Designing an antibody Fv against the RNA-binding protein KhpA

The target was KhpA from unclassified Elusimicrobiota, or possibly one domain of it: MKDVLMYIIGSLVENPQAVKVGVAEDGDVVRFKLEVASSDRGKVIGKEGRVVKSIRTVLQTAAARQNKKVYLDID

The starting antibody was: VH: QVQLVQSGAEVKKTGSSVKVSCKASGYSFANYEFHWVRQAPGQALEWMGHFDLLYDEIKYNDKFKGRVTLTVDRSMSTAYMELSSLRSEDTAMYYCKTTDDKRAYWGQGTMVTVSS VL: DIVMTQSPDSLAVSLGERATINCKSSQSLIWKNFGGNDLTWYQQKPGQPPKLLIYWGSSRASGVPDRFSGSGSGTDFTLTISSLQAEDVAVYYCQNSYFGSFTFGQGTKVEIK

Co-folded model of the target and the binder:
């Protein structure tokens, strides 16, 4: 799941070297914390959060096959 | 500059409800989490719940789950907290705030006094 | 729920001396591969809302003087005021924001001795 997130973010941002992804797992819950360059934040969130909601949906679909729930926070 | 401006002080009777508003200005409202925190006189801060506007998701502190309702009005950039079945123990300063990172902003607080 | 325990409950420190406040969480607040902890320190002066001091365990918020520093990791955290000033008299709170938990410590009152 982290690799999928990194691949998607890498295609959206202009400064991939500033991307950080933290992972925390507790039982059936996986939480990602994402940091991007301030200039790239809008690209990752999108209008009314449409981009980041789509990213979360992709991750949740992948996680559901393993009976896990995914949260994605953008810092 | 982000500002959070809360509604004025309230005096309520036990058994009634109160609804506190928190109007945000200065940023896109939809990119924020809005948390509600209360503080009884001389007591510690107590988290009540949050509304995540990005994901349209709500989480409550289980202590308040049956009595707290969080709502938003996106057109007015305003978050609301309603606390029902008021008790004297609910007398407190009620704050709205954003996230707990470098963009943490707090409202000025709304004093709610509950008497019989 | 993550229980946050501060010590001491109150602290009297001479002007210009070091003040040390401890915060312990019932669970680790660290994020793997990120190096941060979901721990925040707030300052609250009488009659005011809380003010952000430290986020991510050790990152100083904008406009916060260098005498404030956060340290620790996992379950044990420390707020240090290296040289206490008169304007630092306040109640200090730690808060976790880990995995949808948002609990506060009970607060530490700092006074001038």
């Amino acid at each position: 799941m982290k690799d999928v997130l990194m691949y998607i973010i890498g295609s959206l941002v202009e400064n991939p070297q500033a991307v950080k992804v933290g992972v925390a797992e507790d039982g059936d819950v996986v939480r990602f914390k994402l940091e991007v360059a301030s200039s790239d934040r809008g690209k990752v969130i999108g209008k009314e959060g449409r981009v980041v909601k789509s990213i979360r949906t992709v991750l949740q679909t992948a996680a559901a096959r393993q009976n896990k729930k995914v949260y994605l926070d953008i810092d | 500059q982000v500002q959070l401006v809360q509604s004025g002080a309230e005096v309520k009777k036990t058994g009634s409800s109160v609804k506190v508003s928190c109007k945000a200005s200065g940023y896109s409202f939809a990119n924020y989490e809005f948390h509600w925190v209360r503080q009884a006189p001389g007591q510690a801060l107590e988290w009540m719940g949050h509304f995540d506007l990005l994901y349209d998701e709500i989480k409550y502190n289980d202590k308040f789950k049956g009595r707290v309702t969080l709502t938003v009005d996106r057109s007015m950039s305003t978050a609301y907290m309603e606390l029902s079945s008021l008790r004297s123990e609910d007398t407190a300063m009620y704050y709205c705030k954003t996230t707990d990172d470098k963009r943490a902003y707090w409202g000025q607080g709304t004093m709610v006094t509950v008497s019989s | 729920d993550i229980v946050m325990t501060q010590s001491p409950d109150s602290l009297a420190v001479s002007l210009g001396e070091r003040a040390t406040i401890n915060c312990k969480s019932s669970q680790s607040l660290i994020w793997k591969n990120f190096g941060g902890n979901d721990l925040t320190w707030y300052q609250q002066k009488p009659g005011q809302p809380p003010k952000l001091l430290i986020y991510w365990g050790s990152s100083r918020a904008s406009g916060v003087p260098d005498r404030f520093s956060g340290s620790g990791s996992g379950t044990d955290f420390t707020l240090t005021i290296s040289s206490l000033q008169a304007e630092d008299v306040a109640v200090y709170y730690c808060q976790n924001s880990y995995f949808g938990s948002f609990t506060f410590g009970q607060g530490t009152k700092v006074e001038i001795k």

The site spanned strands bearing Ala24, Arg31, Lys33, Tyr71 and Asp73, helices bearing Arg41, Ile45, Val52 and Arg56, and the terminal Asp75. Antibody residues are labelled heavy or light and numbered sequentially along each chain; unlabelled residues belong to the target. All structures and binding effects here were computed, not measured.

The first candidate, light G100F, was predicted to gain binding strength over the start. In CDR-L3, glycine had only grazed Arg31, whereas phenylalanine lay against Arg31 and Tyr71, plausibly because a ring suits their flat side chains. This became the current lead.

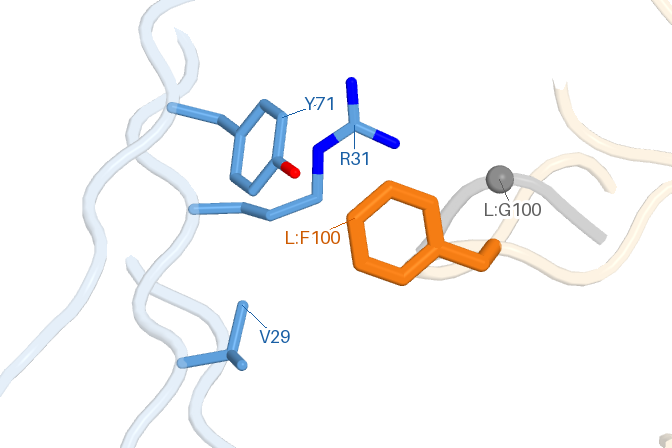
Light G100F beside Arg31 and Tyr71, with the old side chain gray, the new one orange and target residues blue. In every panel, a dashed line is a polar contact in that particular model; the text counts only contacts that most of the models share.

The predicted effect of heavy D101S/light F99E on binding was strongly negative. Heavy Asp101 had formed a salt bridge with Arg41, and light Phe99 had covered Ala24, Glu25, Asp26, Val29 and Arg31. The new complex could not be modelled reliably, so repulsion between glutamate and that acidic stretch remained a conjecture.

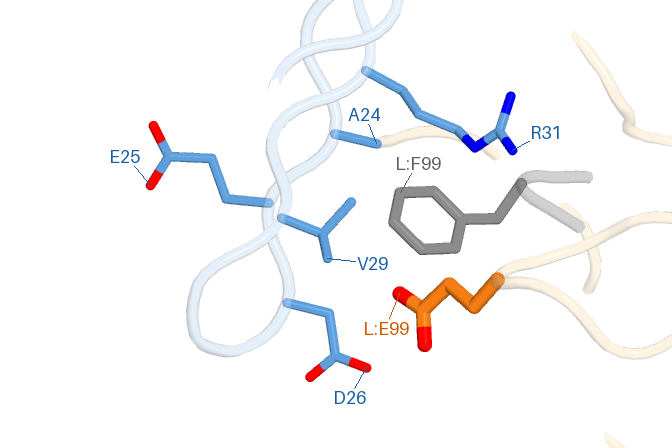
Light F99E near Ala24, Glu25 and Asp26.

Heavy D101W with light F34Y/F100H weakened predicted binding. The mutations removed the same salt-bridging aspartate and altered rings resting on Lys20 to Gly22 and on Tyr71. No dependable structure emerged to explain the loss.

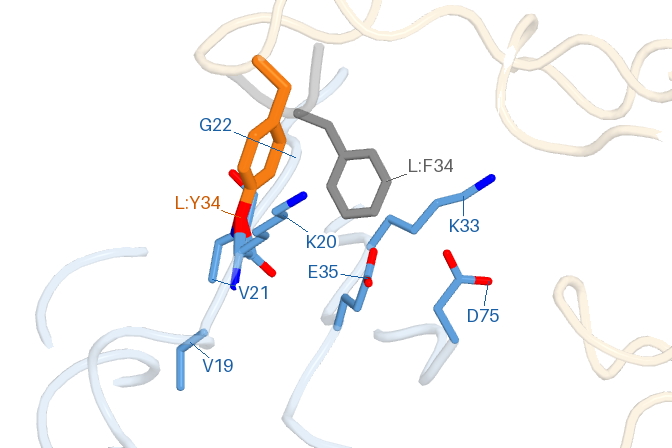
Light F34Y near Lys20, Val21 and Gly22.

When light S97D/F100G was introduced, the complex was predicted to be weaker. Its geometry was uncertain, but restoring glycine removed the helpful ring against Arg31 and Tyr71. Light Ser97 had made no consistent contact, and the aspartate's share was unknown.

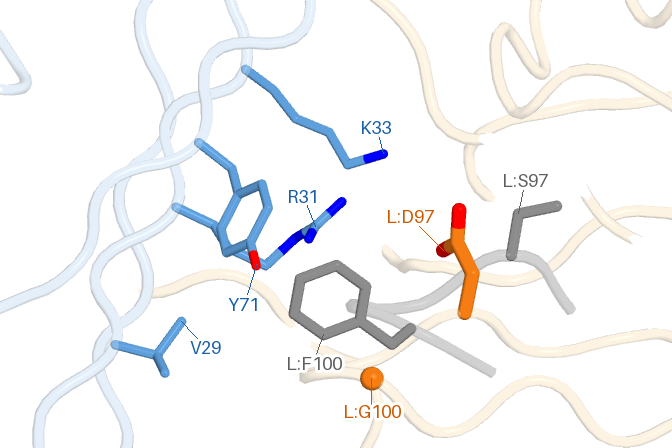
Light S97D/F100G near Arg31, Lys33 and Tyr71.

By prediction, heavy E33K with light W31L/F102Y would make binding much stronger. Heavy Glu33 in CDR-H1 had lacked a steady partner; lysine formed a salt bridge with Asp73, despite lying near the positive Arg31. Light Tyr102 offered Arg31 a hydrogen bond that phenylalanine could not. Light Leu31 retained only Gly22 and Lys33 from tryptophan's broad footprint, while CDR-H1 gained contacts with Arg41 and Ile45. Better polar pairing may have driven the gain, though no mutation was isolated. All three entered the current lead.

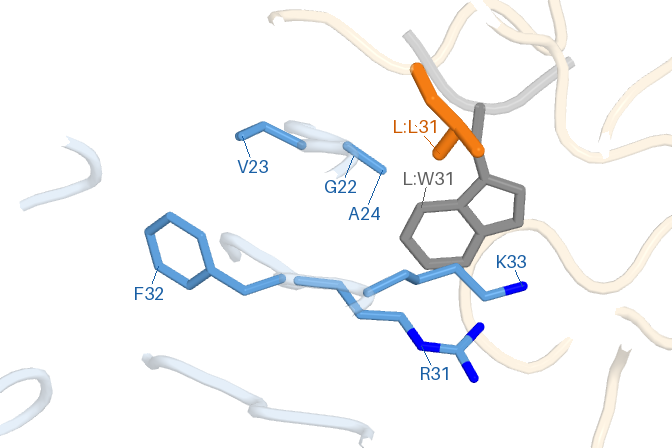
Light W31L near Gly22, Ala24 and Lys33.

The light F99L candidate roughly kept the predicted strength of the current lead and was not adopted. Leucine gave up packing against Val29 and Arg31 but still covered Ala24 to Asp26, suggesting that a smaller hydrophobic group sufficed.

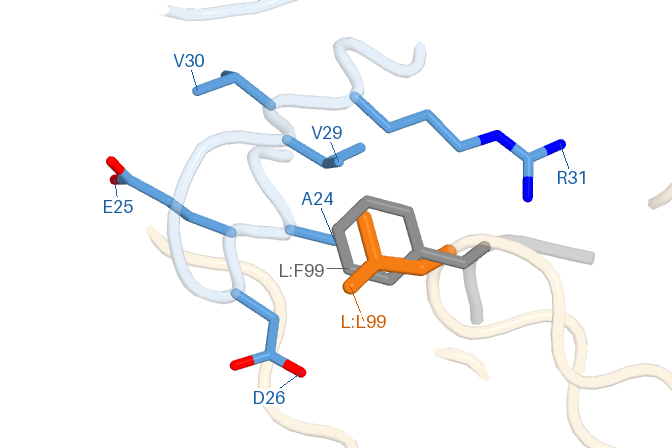
Light F99L beside Ala24, Asp26 and Val29.

The computed effect of heavy R103W with light Y55K/Y98F was negative. Heavy Arg103 in CDR-H3 had hydrogen-bonded to Ser38 and Asp75, whereas tryptophan found no lasting contact. Light Lys55, in the framework, gained a salt bridge to Asp75, and light Phe98 stayed on Ala24, apparently without making up the loss.

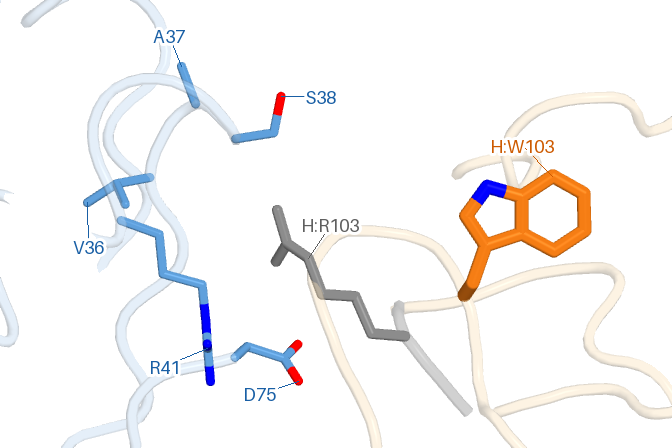
Heavy R103W near Ser38, Arg41 and Asp75.

Heavy N31R/light F99V left predicted binding about as it was, and the current lead stood. Heavy Arg31 still touched Ile45 but lost the backbone hydrogen bond to Arg41. Light Val99 let go of Arg31 while covering Ala24 to Asp26 and Val29, again suggesting that the ring was dispensable.

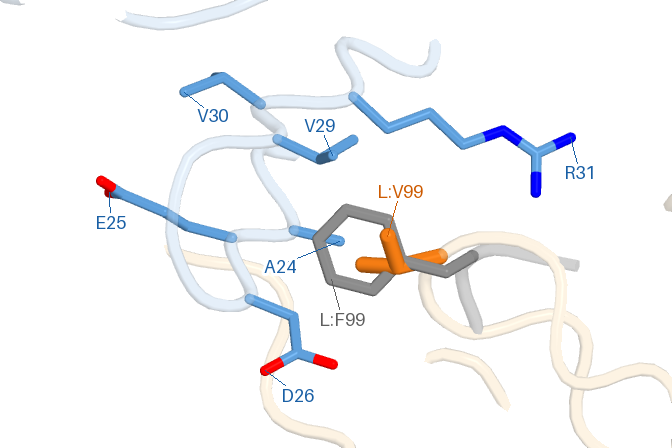
Light F99V beside Ala24, Asp26 and Val29.

With heavy N31W and light Y98L/F99Y, the modelled complex was much weaker. Heavy Trp31 lay against Gly42 and Ile45 without asparagine's backbone bond to Arg41, and light Leu98 scarcely reached Ala24, where tyrosine had rested. Light Tyr99 added hydrogen bonds to the Glu25 and Asp26 backbone but left Arg31. CDR-H3 also lost bonds to Asp75, so the damage may have been distributed.

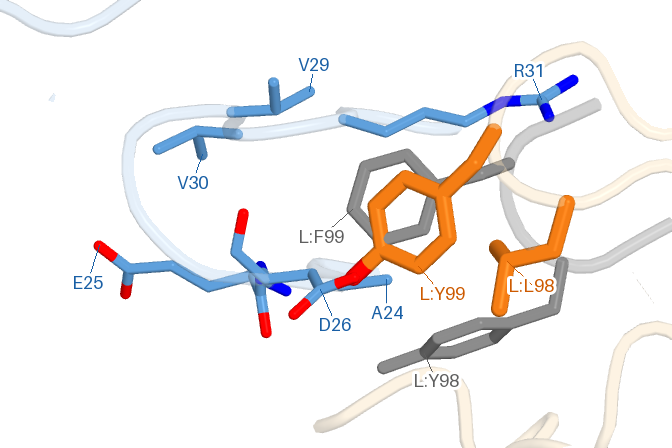
Light Y98L/F99Y near Ala24, Glu25, Asp26 and Arg31.

Heavy Y32F/light N33K was expected to make binding weaker. Without its hydroxyl, the heavy-chain ring no longer rested on Arg41. Light Lys33 still touched Lys2 but lost asparagine's hydrogen bonds to Lys2 and the Val21 backbone, which a short neutral amide was probably better placed to make.

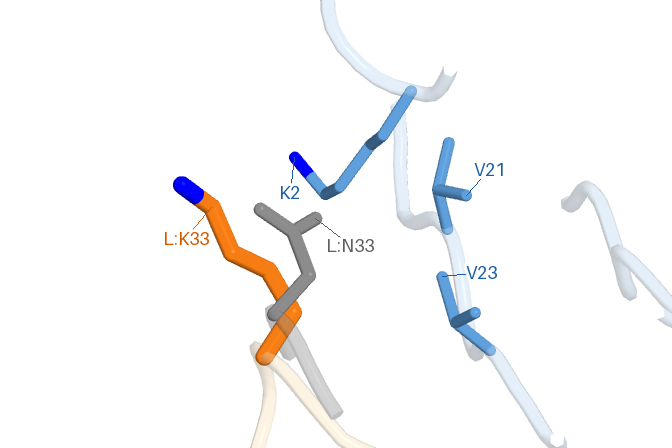
Light N33K near Lys2 and Val21.

The light S97L candidate lost predicted strength against the current lead. Serine in this CDR-L3 position now hydrogen-bonded to Lys33, and leucine kept only the backbone bond to Arg31. The salt bridge from heavy Asp100 to Arg31 also disappeared. This single mutation suggested that a small hydroxyl suited these charged surroundings better than hydrophobic bulk.

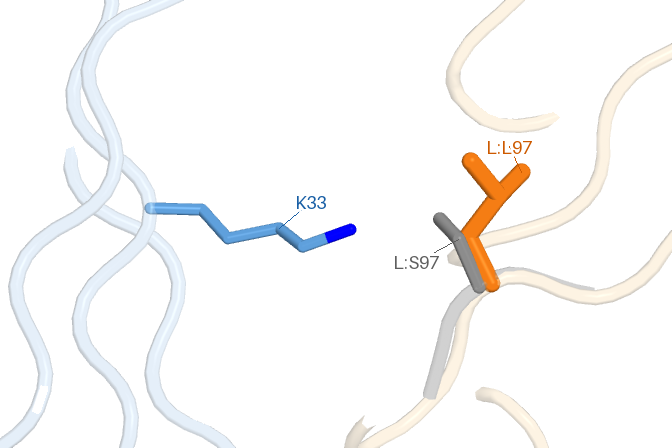
Light S97L beside Lys33.

The predicted effect of heavy Y55F/light F99L was positive. In CDR-H2, heavy Phe55 surrendered tyrosine's hydrogen bond to the Leu72 backbone, kept its packing against Lys53, Arg56 and Leu72, and added Val52. Light Leu99 again covered Ala24 to Asp26. Because light F99L alone had been neutral on the same lead, the gain probably came from heavy Y55F, whose nonpolar ring may have fitted this patch better. Both were carried forward.

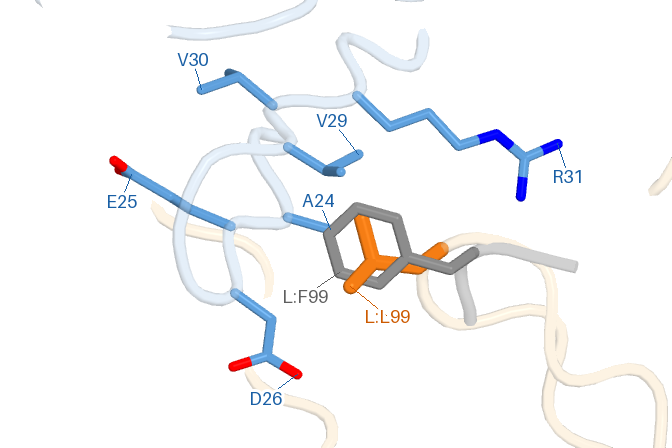
Light F99L near Ala24, Glu25 and Asp26.

Heavy L54I/light F34N strengthened predicted binding. Heavy Ile54 touched Ile45 as leucine had, while light Asn34 in CDR-L1 largely withdrew from the Lys20 to Gly22 stretch that phenylalanine had covered. The contacts did not explain the gain. This candidate became the current lead.

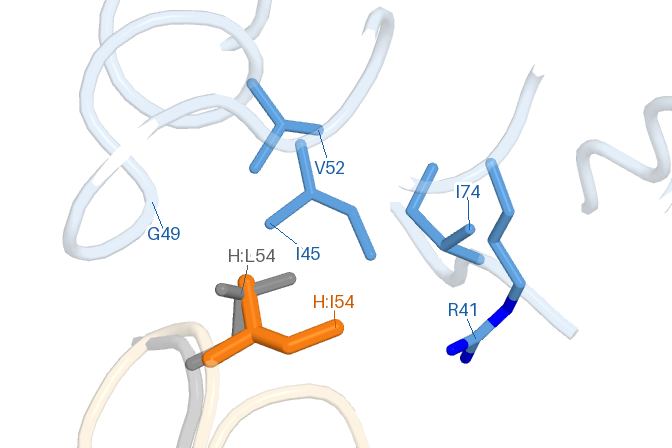
Heavy L54I near Ile45, Val52 and Ile74.

When heavy F55T/light Y102N was introduced, the computed complex was far weaker. Threonine reached only Arg56, abandoning Val52, Lys53 and Leu72, and asparagine lost tyrosine's hydrogen bond to Arg31. Both replacements were probably too short to do the work of the rings.

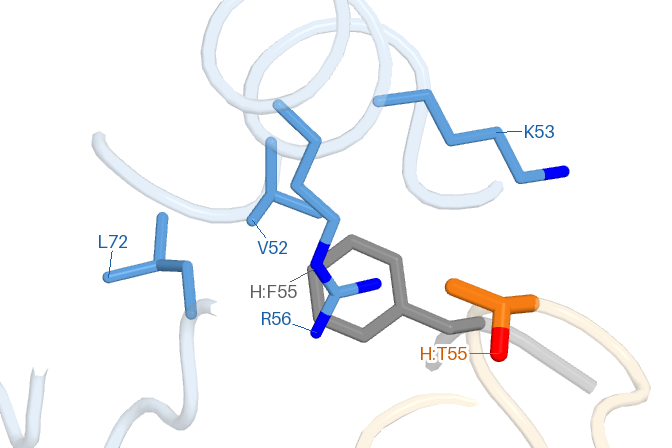
Heavy F55T near Val52, Lys53, Arg56 and Leu72.

By prediction, heavy A30N/N31W with light S97I would make binding much weaker. Heavy position 30 made no steady contact before or after, and heavy Trp31 kept the contacts with Arg41 and Ile45. Light Ile97 lost serine's bond to Lys33, which also lost its salt bridge with heavy Asp100. Poorer pairing of that lysine may have contributed.

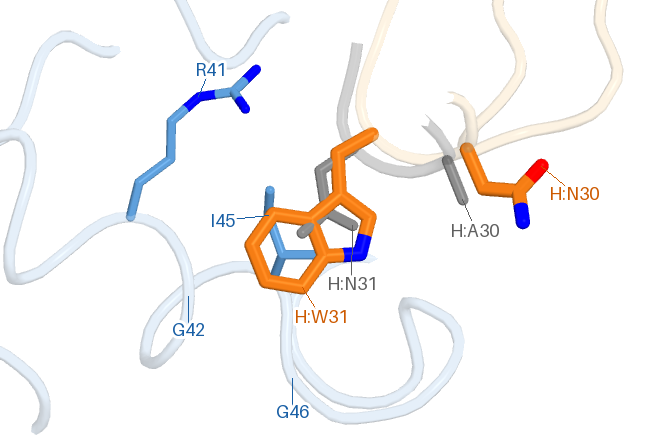
Heavy A30N/N31W near Arg41, Gly42 and Ile45.

The heavy Y32Q/F55Y/D101V candidate lost predicted strength against the current lead. Glutamine only brushed Arg41, where tyrosine had packed, and heavy Tyr55 regained its bond to Leu72, reversing an apparently helpful mutation. Valine touched Asp75 but lacked aspartate's backbone bond to it and its salt bridge with Lys33. Any relief from removing a negative charge near Asp73 and Asp75 seemed insufficient.

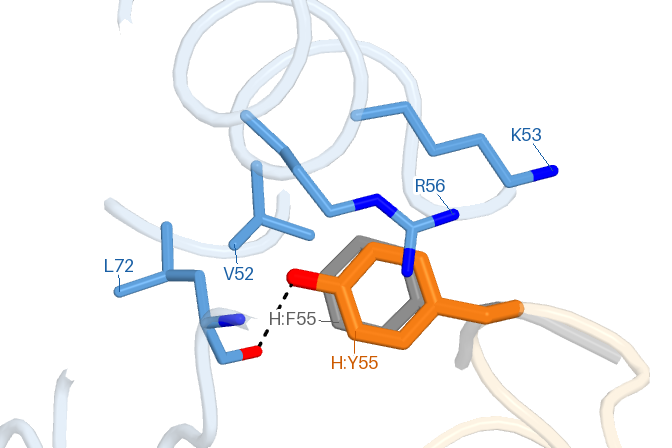
Heavy F55Y near Val52, Arg56 and Leu72.

The modelled effect of heavy N31W/light S97I was negative. Tryptophan lay on Gly42 and Ile45 without the backbone bond to Arg41, and isoleucine again could not bond to Lys33. The loss was smaller than with heavy A30N included, hinting at a cost from that mutation which no direct contact explained.

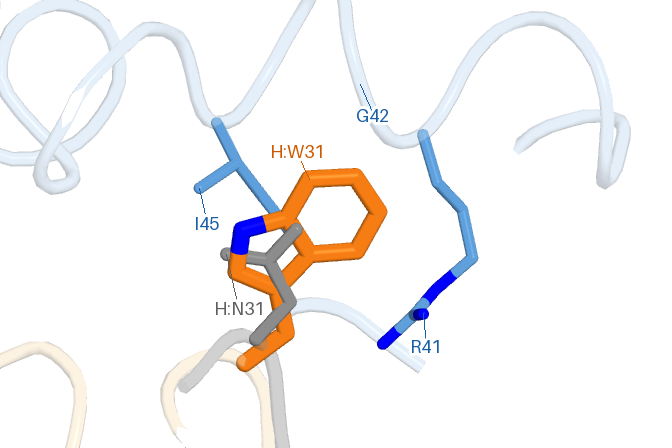
Heavy N31W beside Arg41, Gly42 and Ile45.

The best design combined heavy E33K/L54I/Y55F with light W31L/F34N/F99L/G100F/F102Y. It had a confidently modelled interface and was predicted to bind far better than the start.

Its sequence was: VH: QVQLVQSGAEVKKTGSSVKVSCKASGYSFANYKFHWVRQAPGQALEWMGHFDLIFDEIKYNDKFKGRVTLTVDRSMSTAYMELSSLRSEDTAMYYCKTTDDKRAYWGQGTMVTVSS VL: DIVMTQSPDSLAVSLGERATINCKSSQSLILKNNGGNDLTWYQQKPGQPPKLLIYWGSSRASGVPDRFSGSGSGTDFTLTISSLQAEDVAVYYCQNSYLFSYTFGQGTKVEIK

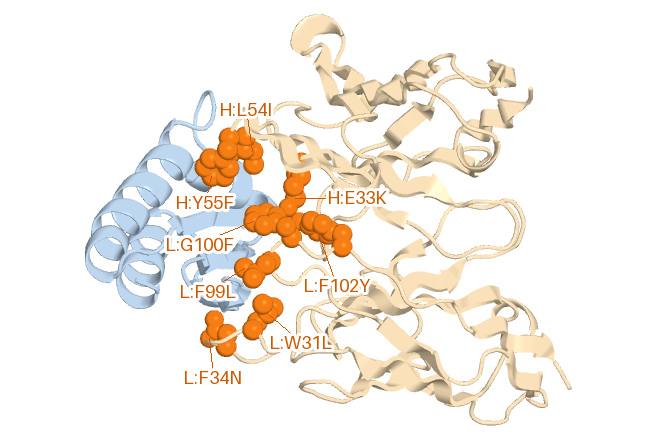
The final complex, with the target pale blue, the antibody pale orange and mutated side chains as orange spheres.

The predictions favored hydrophobic packing around a charged, hydrogen-bonded network. For packing, they preferred phenylalanine at light 100 against Arg31 and Tyr71, and at heavy 55 against Val52 and Leu72. An aliphatic residue at heavy 54 met Ile45, and light 99 accepted phenylalanine, leucine or valine. In the favored network, heavy Lys33 paired with Asp73, light Tyr102 with Arg31, light Ser97 and heavy Asp100 and Asp101 with Lys33, and heavy Arg103 with Ser38 and Asp75.

The clearest thing to avoid was hydrophobic bulk at light 97. Tryptophan at heavy 31 or 103, glutamate or tyrosine at light 99, short polar residues at heavy 55 and light 102, and replacement of heavy Asp101 also accompanied weaker predicted binding, although always alongside other mutations.